The starting design was a 74-residue minibinder lying along a strand and a helix of SecB, the protein-export chaperone of Gammaproteobacteria.

Target sequence: MAEQKTDGIDTNPVTVALQRVYVKDSSFEAPNSPAIFSGEWRPNVSLNIATKTSELGDGAYEAVLSLTTEAKQGDKTAFLIEVEQAGVFILKGLQAEDLQRALITFCPQQLYPYAREVVADMSTKGGFPALQLQPVNFDAVAAEAIRRQQQEQPAQPDAAPEASH

Starting binder: SIKVIINIAILGFKFTFILIKDGDDVYAYAYVKDEDGNEEDLDVDVEFDDDYNEFTVYLKDDDDASVQIAVPVQ

Folding the sequences together gives this model.
């Protein structure tokens, strides 16, 4: 039975739901085909994973999982796949800490299986063995990120020259 | 050899894992970069499972913290 009247806090119903799943953007490039097919297939793989969220109002959020995959054979790119996998999530009744955790772990965890299927499909369509990505544990990385965010870091003000993409 | 690079962007931090299997030798390097461009090495251990072609990376600061990353077959 849920606790009532703790510290005078309202016990509003918690809603956590995924309403809609969709690809917002995707691309596939295979710049060295067909020559790349004559080599032995032992690619080096690079993954870039990021999530962006937008508040839609009334407890609704769009989370977009960006998954970029590059497979290289030696120094040559075999393929580059970009997927922006989106979902509309309803996240109501959560405390601020729980909402943050949901946005950085739960949301990308729900979207990742869809994004990896797009990667496997596109790699196959490109004539390569399917690139079957395995699950990524967002909890461990998120915990470390939260720990660092809570700690003060003695750094010079305005020392970061991050300005371009 | 087998090489996998994973970058995960979370809360303004970019975590990078570089995972390498060269014959019987298995290595991992990890680091985190903040929004100001400051970079700090992360102390990690790594294992490779030949049956699944899978790396498991452990963050040494927390025994329960691990990242599992599989390598595509072929």
């Amino acid at each position: 039975m849920a606790e009532q009247k703790t510290d005078g806090i309202d016990t509003n119903p918690v809603t956590v739901a995924l309403q809609r799943v969709y690809v917002k953007d995707s691309s596939f490039e295979a710049p060295n085909s067909p020559a790349i097919f004559s080599g032995e297939w032992r690619p080096n793989v690079s993954l870039n994973i990021a999530t962006k969220t937008s508040e839609l109002g009334d407890g609704a959020y769009e989370a977009v999982l960006s998954l970029t995959t590059e497979a290289k054979q030696g120094d040559k790119t075999a393929f580059l796949i970009e997927v922006e996998q989106a979902g509309v999530f309803i996240l109501k009744g959560l405390q601020a800490e729980d909402l943050q955790r949901a946005l950085i772990t739960f949301c990308p965890q729900q979207l990742y299986p869809y994004a990896r299927e797009v990667v496997a499909d596109m790699s196959t369509k490109g004539g390569f063995p399917a690139l079957q990505l395995q699950p990524v544990n967002f909890d461990a990385v998120a915990a470390e990120a939260i720990r660092r965010q809570q700690q003060e870091q003695p750094a010079q003000p305005d020392a970061a020259p991050e300005a371009s993409h | 050899s087998i090489k996998v690079i994973i970058n995960i962007a979370i809360l303004g931090f970019k975590f990078t894992f570089i995972l390498i299997k060269d014959g019987d030798d298995v290595y991992a390097y990890a680091y985190v970069k903040d929004e100001d461009g400051n970079e700090e090495d992360l102390d990690v251990d790594v294992e490779f499972d030949d049956d699944y072609n899978e790396f498991t990376v452990y963050l040494k600061d927390d025994d329960d913290a691990s990242v599992q990353i599989a390598v595509p077959v072929q």

All structures and outcomes here were computed, not measured. The binder's first strand paired with the backbone of target Val45, Leu47 and Ile49. Binder Ile8, Ile10, Leu11, Phe13 and Phe15 covered the target helix from Val141 to Gln149, while binder Val32 and Glu40 met target Arg148.

Trial 1 changed binder Lys3 to Glu and Glu54 to Leu. Lys3 lay against target Asn44, and Glu54 had no steady partner. With both installed, the binder was predicted to be equivalent to the start. Glu3 kept the same contacts, probably because its hydrogen bonds used the backbone, and Leu54 reached target Gln134 without evident benefit.

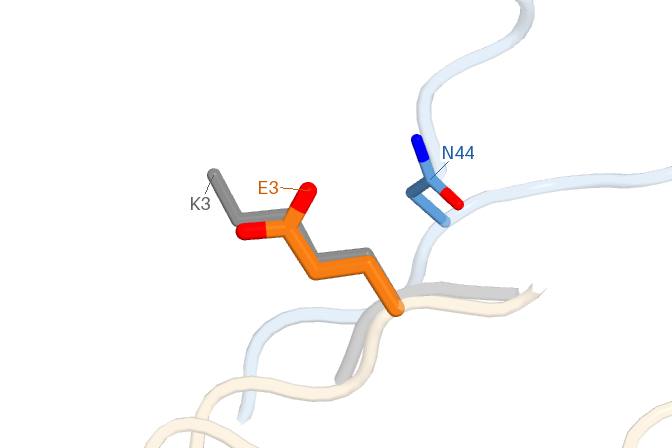
Lys3 to Glu beside target Asn44, with the old side chain gray, the new one orange and target residues blue. Only one of the repeated predictions is pictured each time, with dashes for its possible hydrogen bonds; the discussion ignores those that don't recur across predictions.

Trial 2 changed Asn7 to Ala and Gln74 to Tyr. Asn7 hydrogen-bonded to target Asn48, and Gln74 grazed target Trp41, Pro43 and Pro129. The variant was modelled as affinity-preserving. Ala7 lost that bond but kept the strand pairing, while Tyr74 rested on target Trp41.

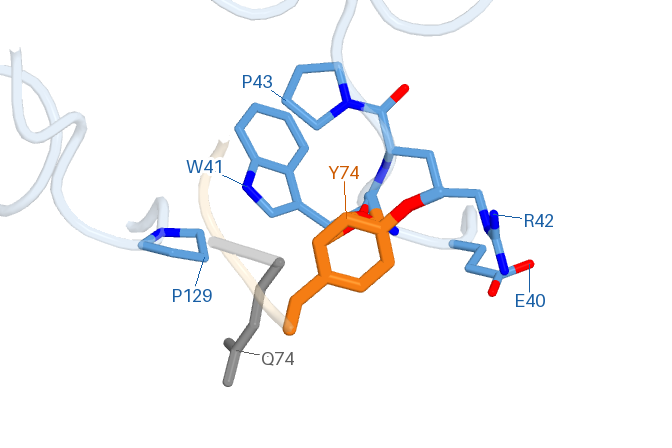
Gln74 to Tyr near target Trp41, Pro43 and Pro129.

Trial 3 changed Glu35 to Asp and Val67 to Ala. Of the two, only Val67 touched the target, lightly, at Val141. Predicted binding was essentially unchanged. Neither replacement made steady contact, suggesting that both positions were peripheral.

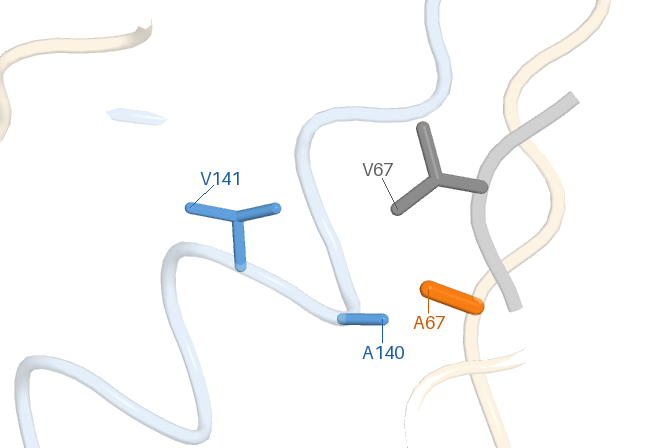
Val67 to Ala near target Ala140 and Val141.

Trial 4 changed Ile8 to Trp and Leu11 to Val. Ile8 bridged target Ile49 and Val141, while Leu11 touched target Gln100, Ile104, Ala145 and Ile146. Introducing the pair lowered predicted affinity. Trp8 added target Val136 and Phe138, whereas Val11 kept only Ile104 and picked up Gln149. Crowding by the indole or valine's shorter reach could have been responsible.

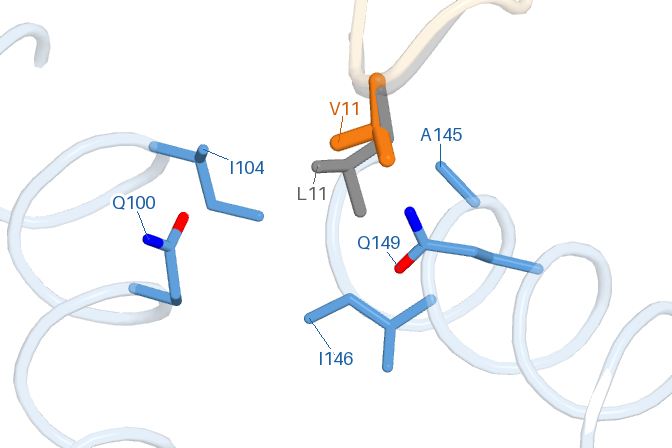
Leu11 to Val among target Gln100, Ile104, Ala145, Ile146 and Gln149.

Trial 5 changed Leu42 to Tyr and Asp62 to Gln, where the originals brushed target Arg148 and Arg147, respectively. The substitutions had no clear effect on computed binding. Tyr42 hydrogen-bonded to target Glu144 and Arg148, perhaps merely replacing bonds to water, and Gln62 skimmed target Ala140 and Glu144.

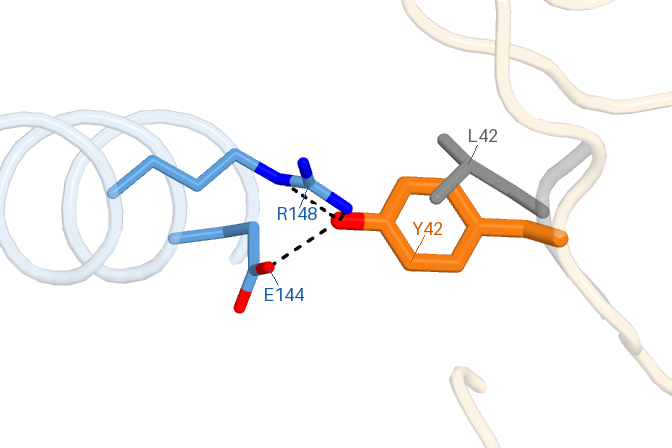
Leu42 to Tyr beside target Glu144 and Arg148.

Trial 6 changed Glu40 to Phe and Leu42 to Phe. Binder Glu40 formed a salt bridge with target Arg148, which Leu42 grazed. The predicted effect was neutral. Both rings made only glancing contact with that arginine, so the bridge looked dispensable.

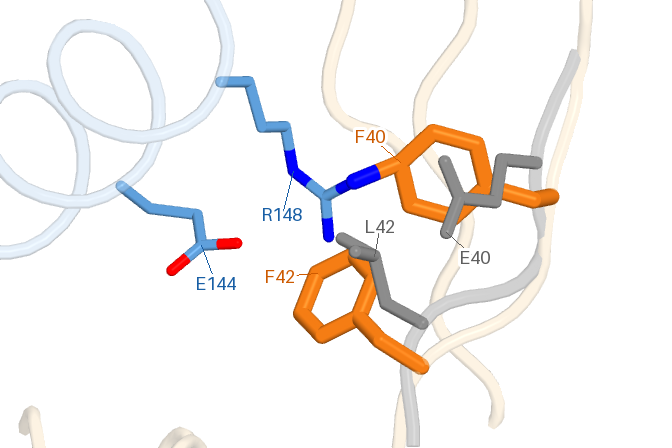
Glu40 to Phe and Leu42 to Phe near target Glu144 and Arg148.

Trial 7 changed Ser1 to Glu and Ser66 to Val. The serines just reached target Asn44 and Ala140, respectively. The result was predicted to be a superior binder and became the current lead. The pose shifted, with Glu1 grazing target Arg42 and binder Val66 and Ala65 making backbone hydrogen bonds to target Asn137. Binder Gln68 and Val71 gained target Gln134 and Pro43, while binder Ile5 left target Ser46 and binder Asp61 escaped the like charge of target Glu144. Valine favors extended backbone and may have ordered this second strand contact, though neither substitution was tested alone.

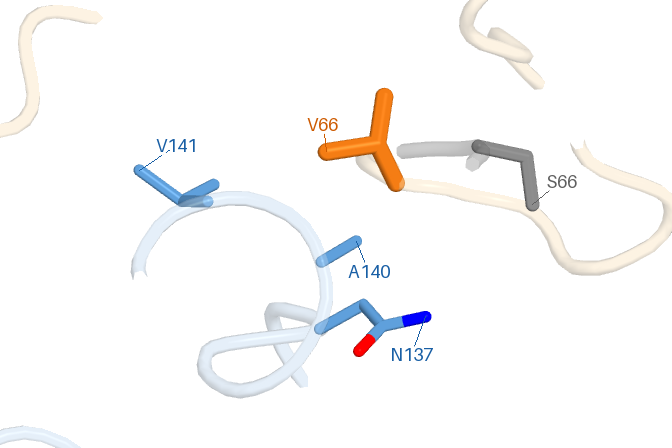
Ser66 to Val beside target Asn137, Ala140 and Val141.

Trial 8 changed Phe15 to Ile and Ala65 to Pro in that lead. Phe15 covered target Val141, Glu144 and Ala145, and Ala65 bonded to target Asn137. The variant was modelled as affinity-enhancing, and both substitutions were carried forward. Ile15 retained only target Glu144, Pro65 kept the backbone bond, and binder Ile10 gained target Ala145. Proline may have stiffened the loop, or the smaller isoleucine may have let the helix settle.

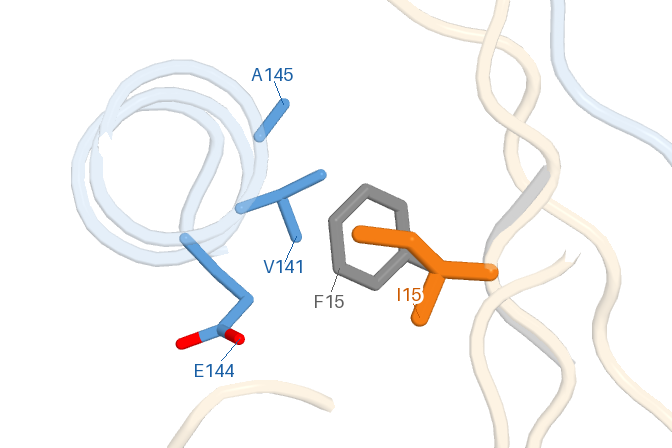
Phe15 to Ile beside target Val141, Glu144 and Ala145.

Trial 9 changed Glu1 to Ile and Pro65 to Ile. Glu1 skimmed target Arg42 and Asn44, and Pro65 held target Asn137. The pair weakened predicted binding relative to the current lead. Ile65 preserved the hydrogen bond, but binder Ile15 lost target Glu144. This fitted a role for proline in shaping the loop, without excluding an effect of Ile1.

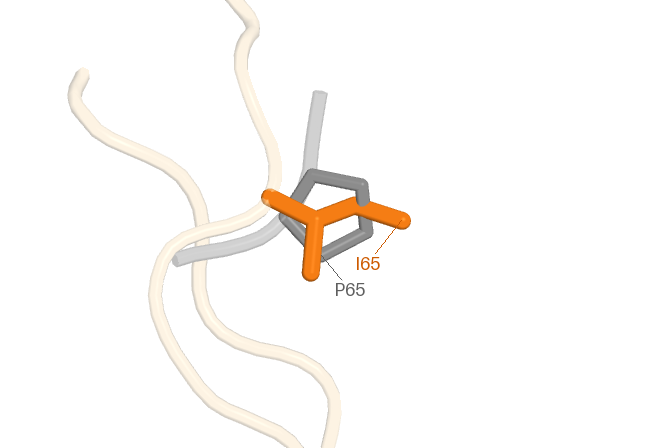
Pro65 to Ile, with no target residue close enough to draw.

Trial 10 changed Glu40 to Ile and Gln74 to Glu. Binder Glu40 paired with target Arg148, while Gln74 now bonded to the backbone of target Trp41 and lay on Pro129. Introducing them maintained predicted affinity. Glu74 kept both contacts and binder Ile15 gained target Val141. Ile40 leaned on the arginine, so packing may have replaced the salt bridge.

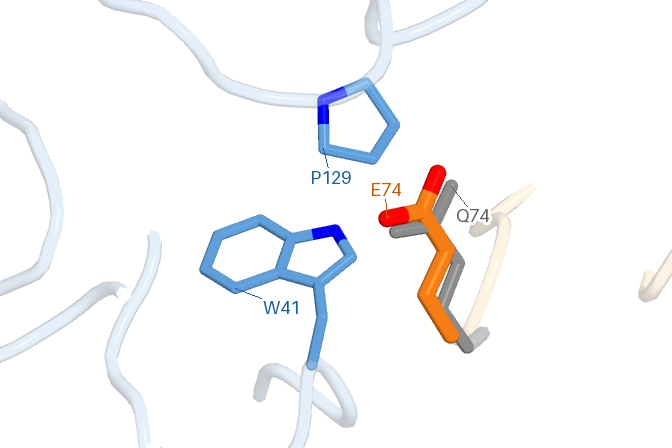
Gln74 to Glu beside target Trp41 and Pro129.

Trial 11 changed Glu1 to Ser and Pro72 to Val. Glu1 hovered by target Arg42 and Asn44, and Pro72 by target Trp41, Pro43, Pro129 and Ala130. Computed binding hardly moved. Val72 gained a backbone hydrogen bond to target Trp41 and contact with Pro129, while Ser1 stayed peripheral. Tolerance of the restored serine hinted that Val66 had mattered more in trial 7.

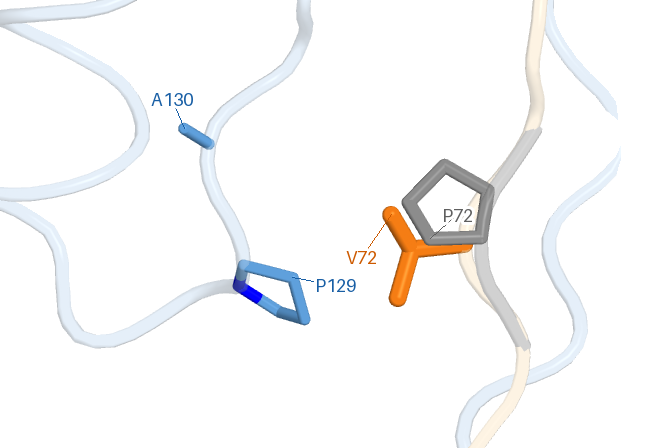
Pro72 to Val near target Pro129 and Ala130.

Trial 12 changed Asp64 to Tyr and Pro72 to Leu. Asp64 grazed target Asn137, and Pro72 had the same light contacts as before. The prediction was unfavorable. Tyr64 found no steady partner, Leu72 only brushed target Trp41, and binder Val73 lost target Arg42. Either bulkier residue might have disturbed its loop.

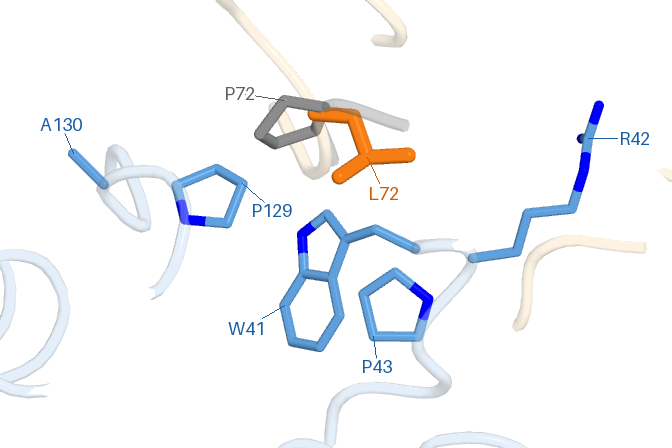
Pro72 to Leu near target Trp41, Arg42, Pro43, Pro129 and Ala130.

Trial 13 changed Ile6 to Met and Glu40 to Asp, at positions touching target Leu47 and Arg148, respectively. The binder was predicted to match the current lead. Met6 kept its packing and Asp40 the salt bridge, as conserved chemistry would suggest, although binder Ile15 lost target Glu144.

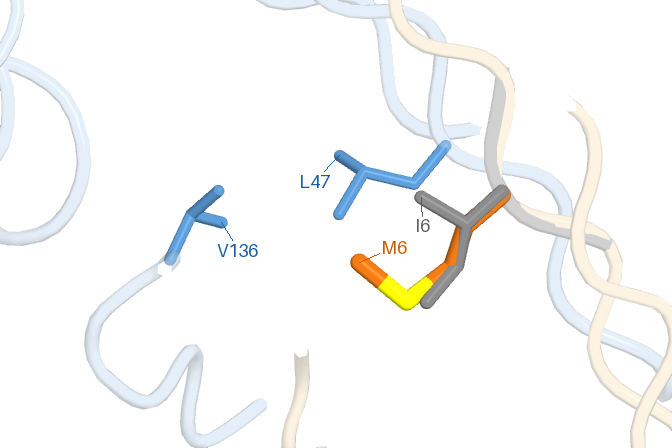
Ile6 to Met beside target Leu47 and Val136.

Trial 14 changed Ile8 to Thr and Val32 to Pro. Ile8 spanned target Ile49 and Val141, and Val32 supported target Arg148. The variant was modelled as sharply affinity-lowering. Pro32 still met the arginine, but Thr8 lost target Val141, binder Ile10 lost target Ala142 and Ala145, and binder Leu11 also lost Ala145. A polar group in the hydrophobic cluster, a proline interrupting a strand, or both probably loosened the grip on the helix.

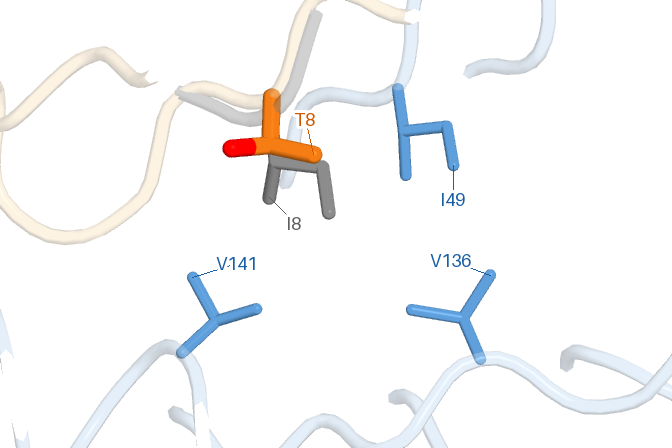
Ile8 to Thr among target Ile49, Val136 and Val141.

Trial 15 changed Val32 to Asp and Gln74 to Phe. Val32 touched target Arg148, and Gln74 target Trp41 and Pro129. Together they impaired predicted binding. Phe74 added packing against the tryptophan, and binder Asp32 and Asp34 formed salt bridges with the arginine. However, Asp32 sat near target Glu144, and binder Leu11 and Phe13 lost target Ala145 and Glu152, respectively. Charge repulsion and aspartate's poor fit to strands may have outweighed the gains.

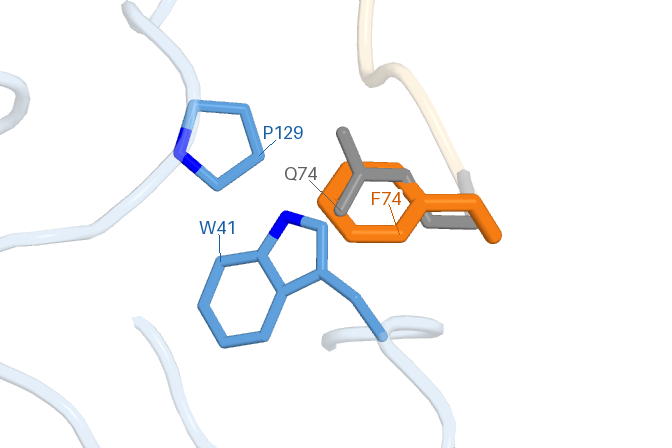
Gln74 to Phe beside target Trp41 and Pro129.

Trial 16 changed Ile5 to Thr and Ala70 to Val. Ile5 paired with target Val45 and Leu47, while Ala70 skimmed target Leu131 and Gln132. The computed verdict was neutral. Val70 reached target Gln134, and Thr5 kept the backbone pairing, plausibly because threonine also suits strands.

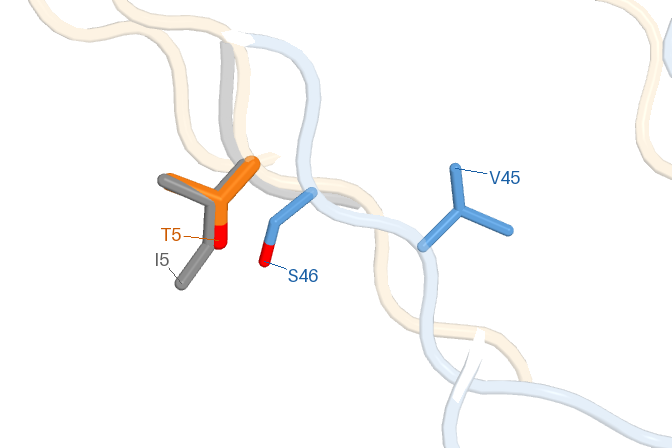
Ile5 to Thr beside target Val45 and Ser46.

Trial 17 changed Glu1 to Lys and Asp64 to Met. Glu1 lightly touched target Arg42 and Asn44, and Asp64 target Asn137. The result was predicted to be an equivalent binder. Those contacts stayed faint, suggesting that charge mattered little at either position.

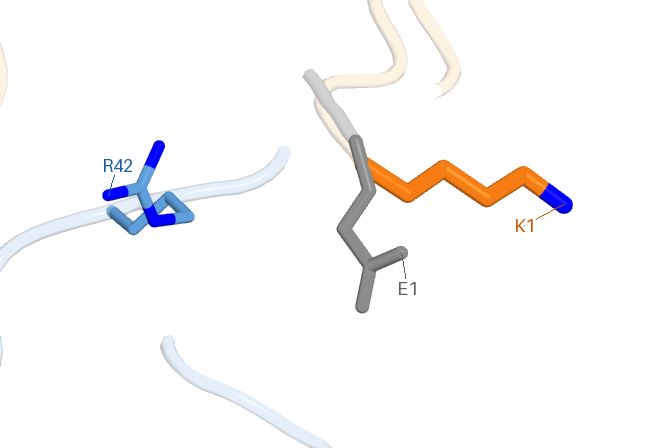
Glu1 to Lys near target Arg42.

The best design came from trial 8 and carried Ser1 to Glu, Phe15 to Ile, Ala65 to Pro and Ser66 to Val. It was predicted to bind far better than the start, with a confidently modelled interface.

Final binder: EIKVIINIAILGFKITFILIKDGDDVYAYAYVKDEDGNEEDLDVDVEFDDDYNEFTVYLKDDDDPVVQIAVPVQ

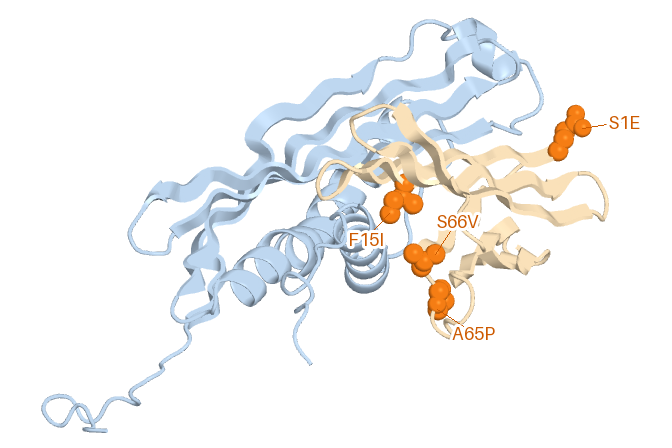
The final complex, with the target pale blue, the binder pale orange and the substituted side chains as orange spheres.

The predictions favored a binder that paired its first strand with target Val45 to Ile49 and laid hydrophobic side chains, here Ile8, Ile10, Leu11 and Phe13, against the neighboring helix. They also favored a second backbone anchor on target Asn137, with binder Pro65 and Val66, alongside Ile15 at the helix, although these residues all arrived in paired substitutions. Binder positions 1, 40 and 74 accepted varied chemistry, and extra peripheral contacts alone brought little. With the same caution about pairs, the predictions argued against very bulky or polar residues at binder position 8, shortening Leu11, replacing Pro65 with Ile, putting proline or a negative charge at position 32, and combining Tyr64 with Leu72.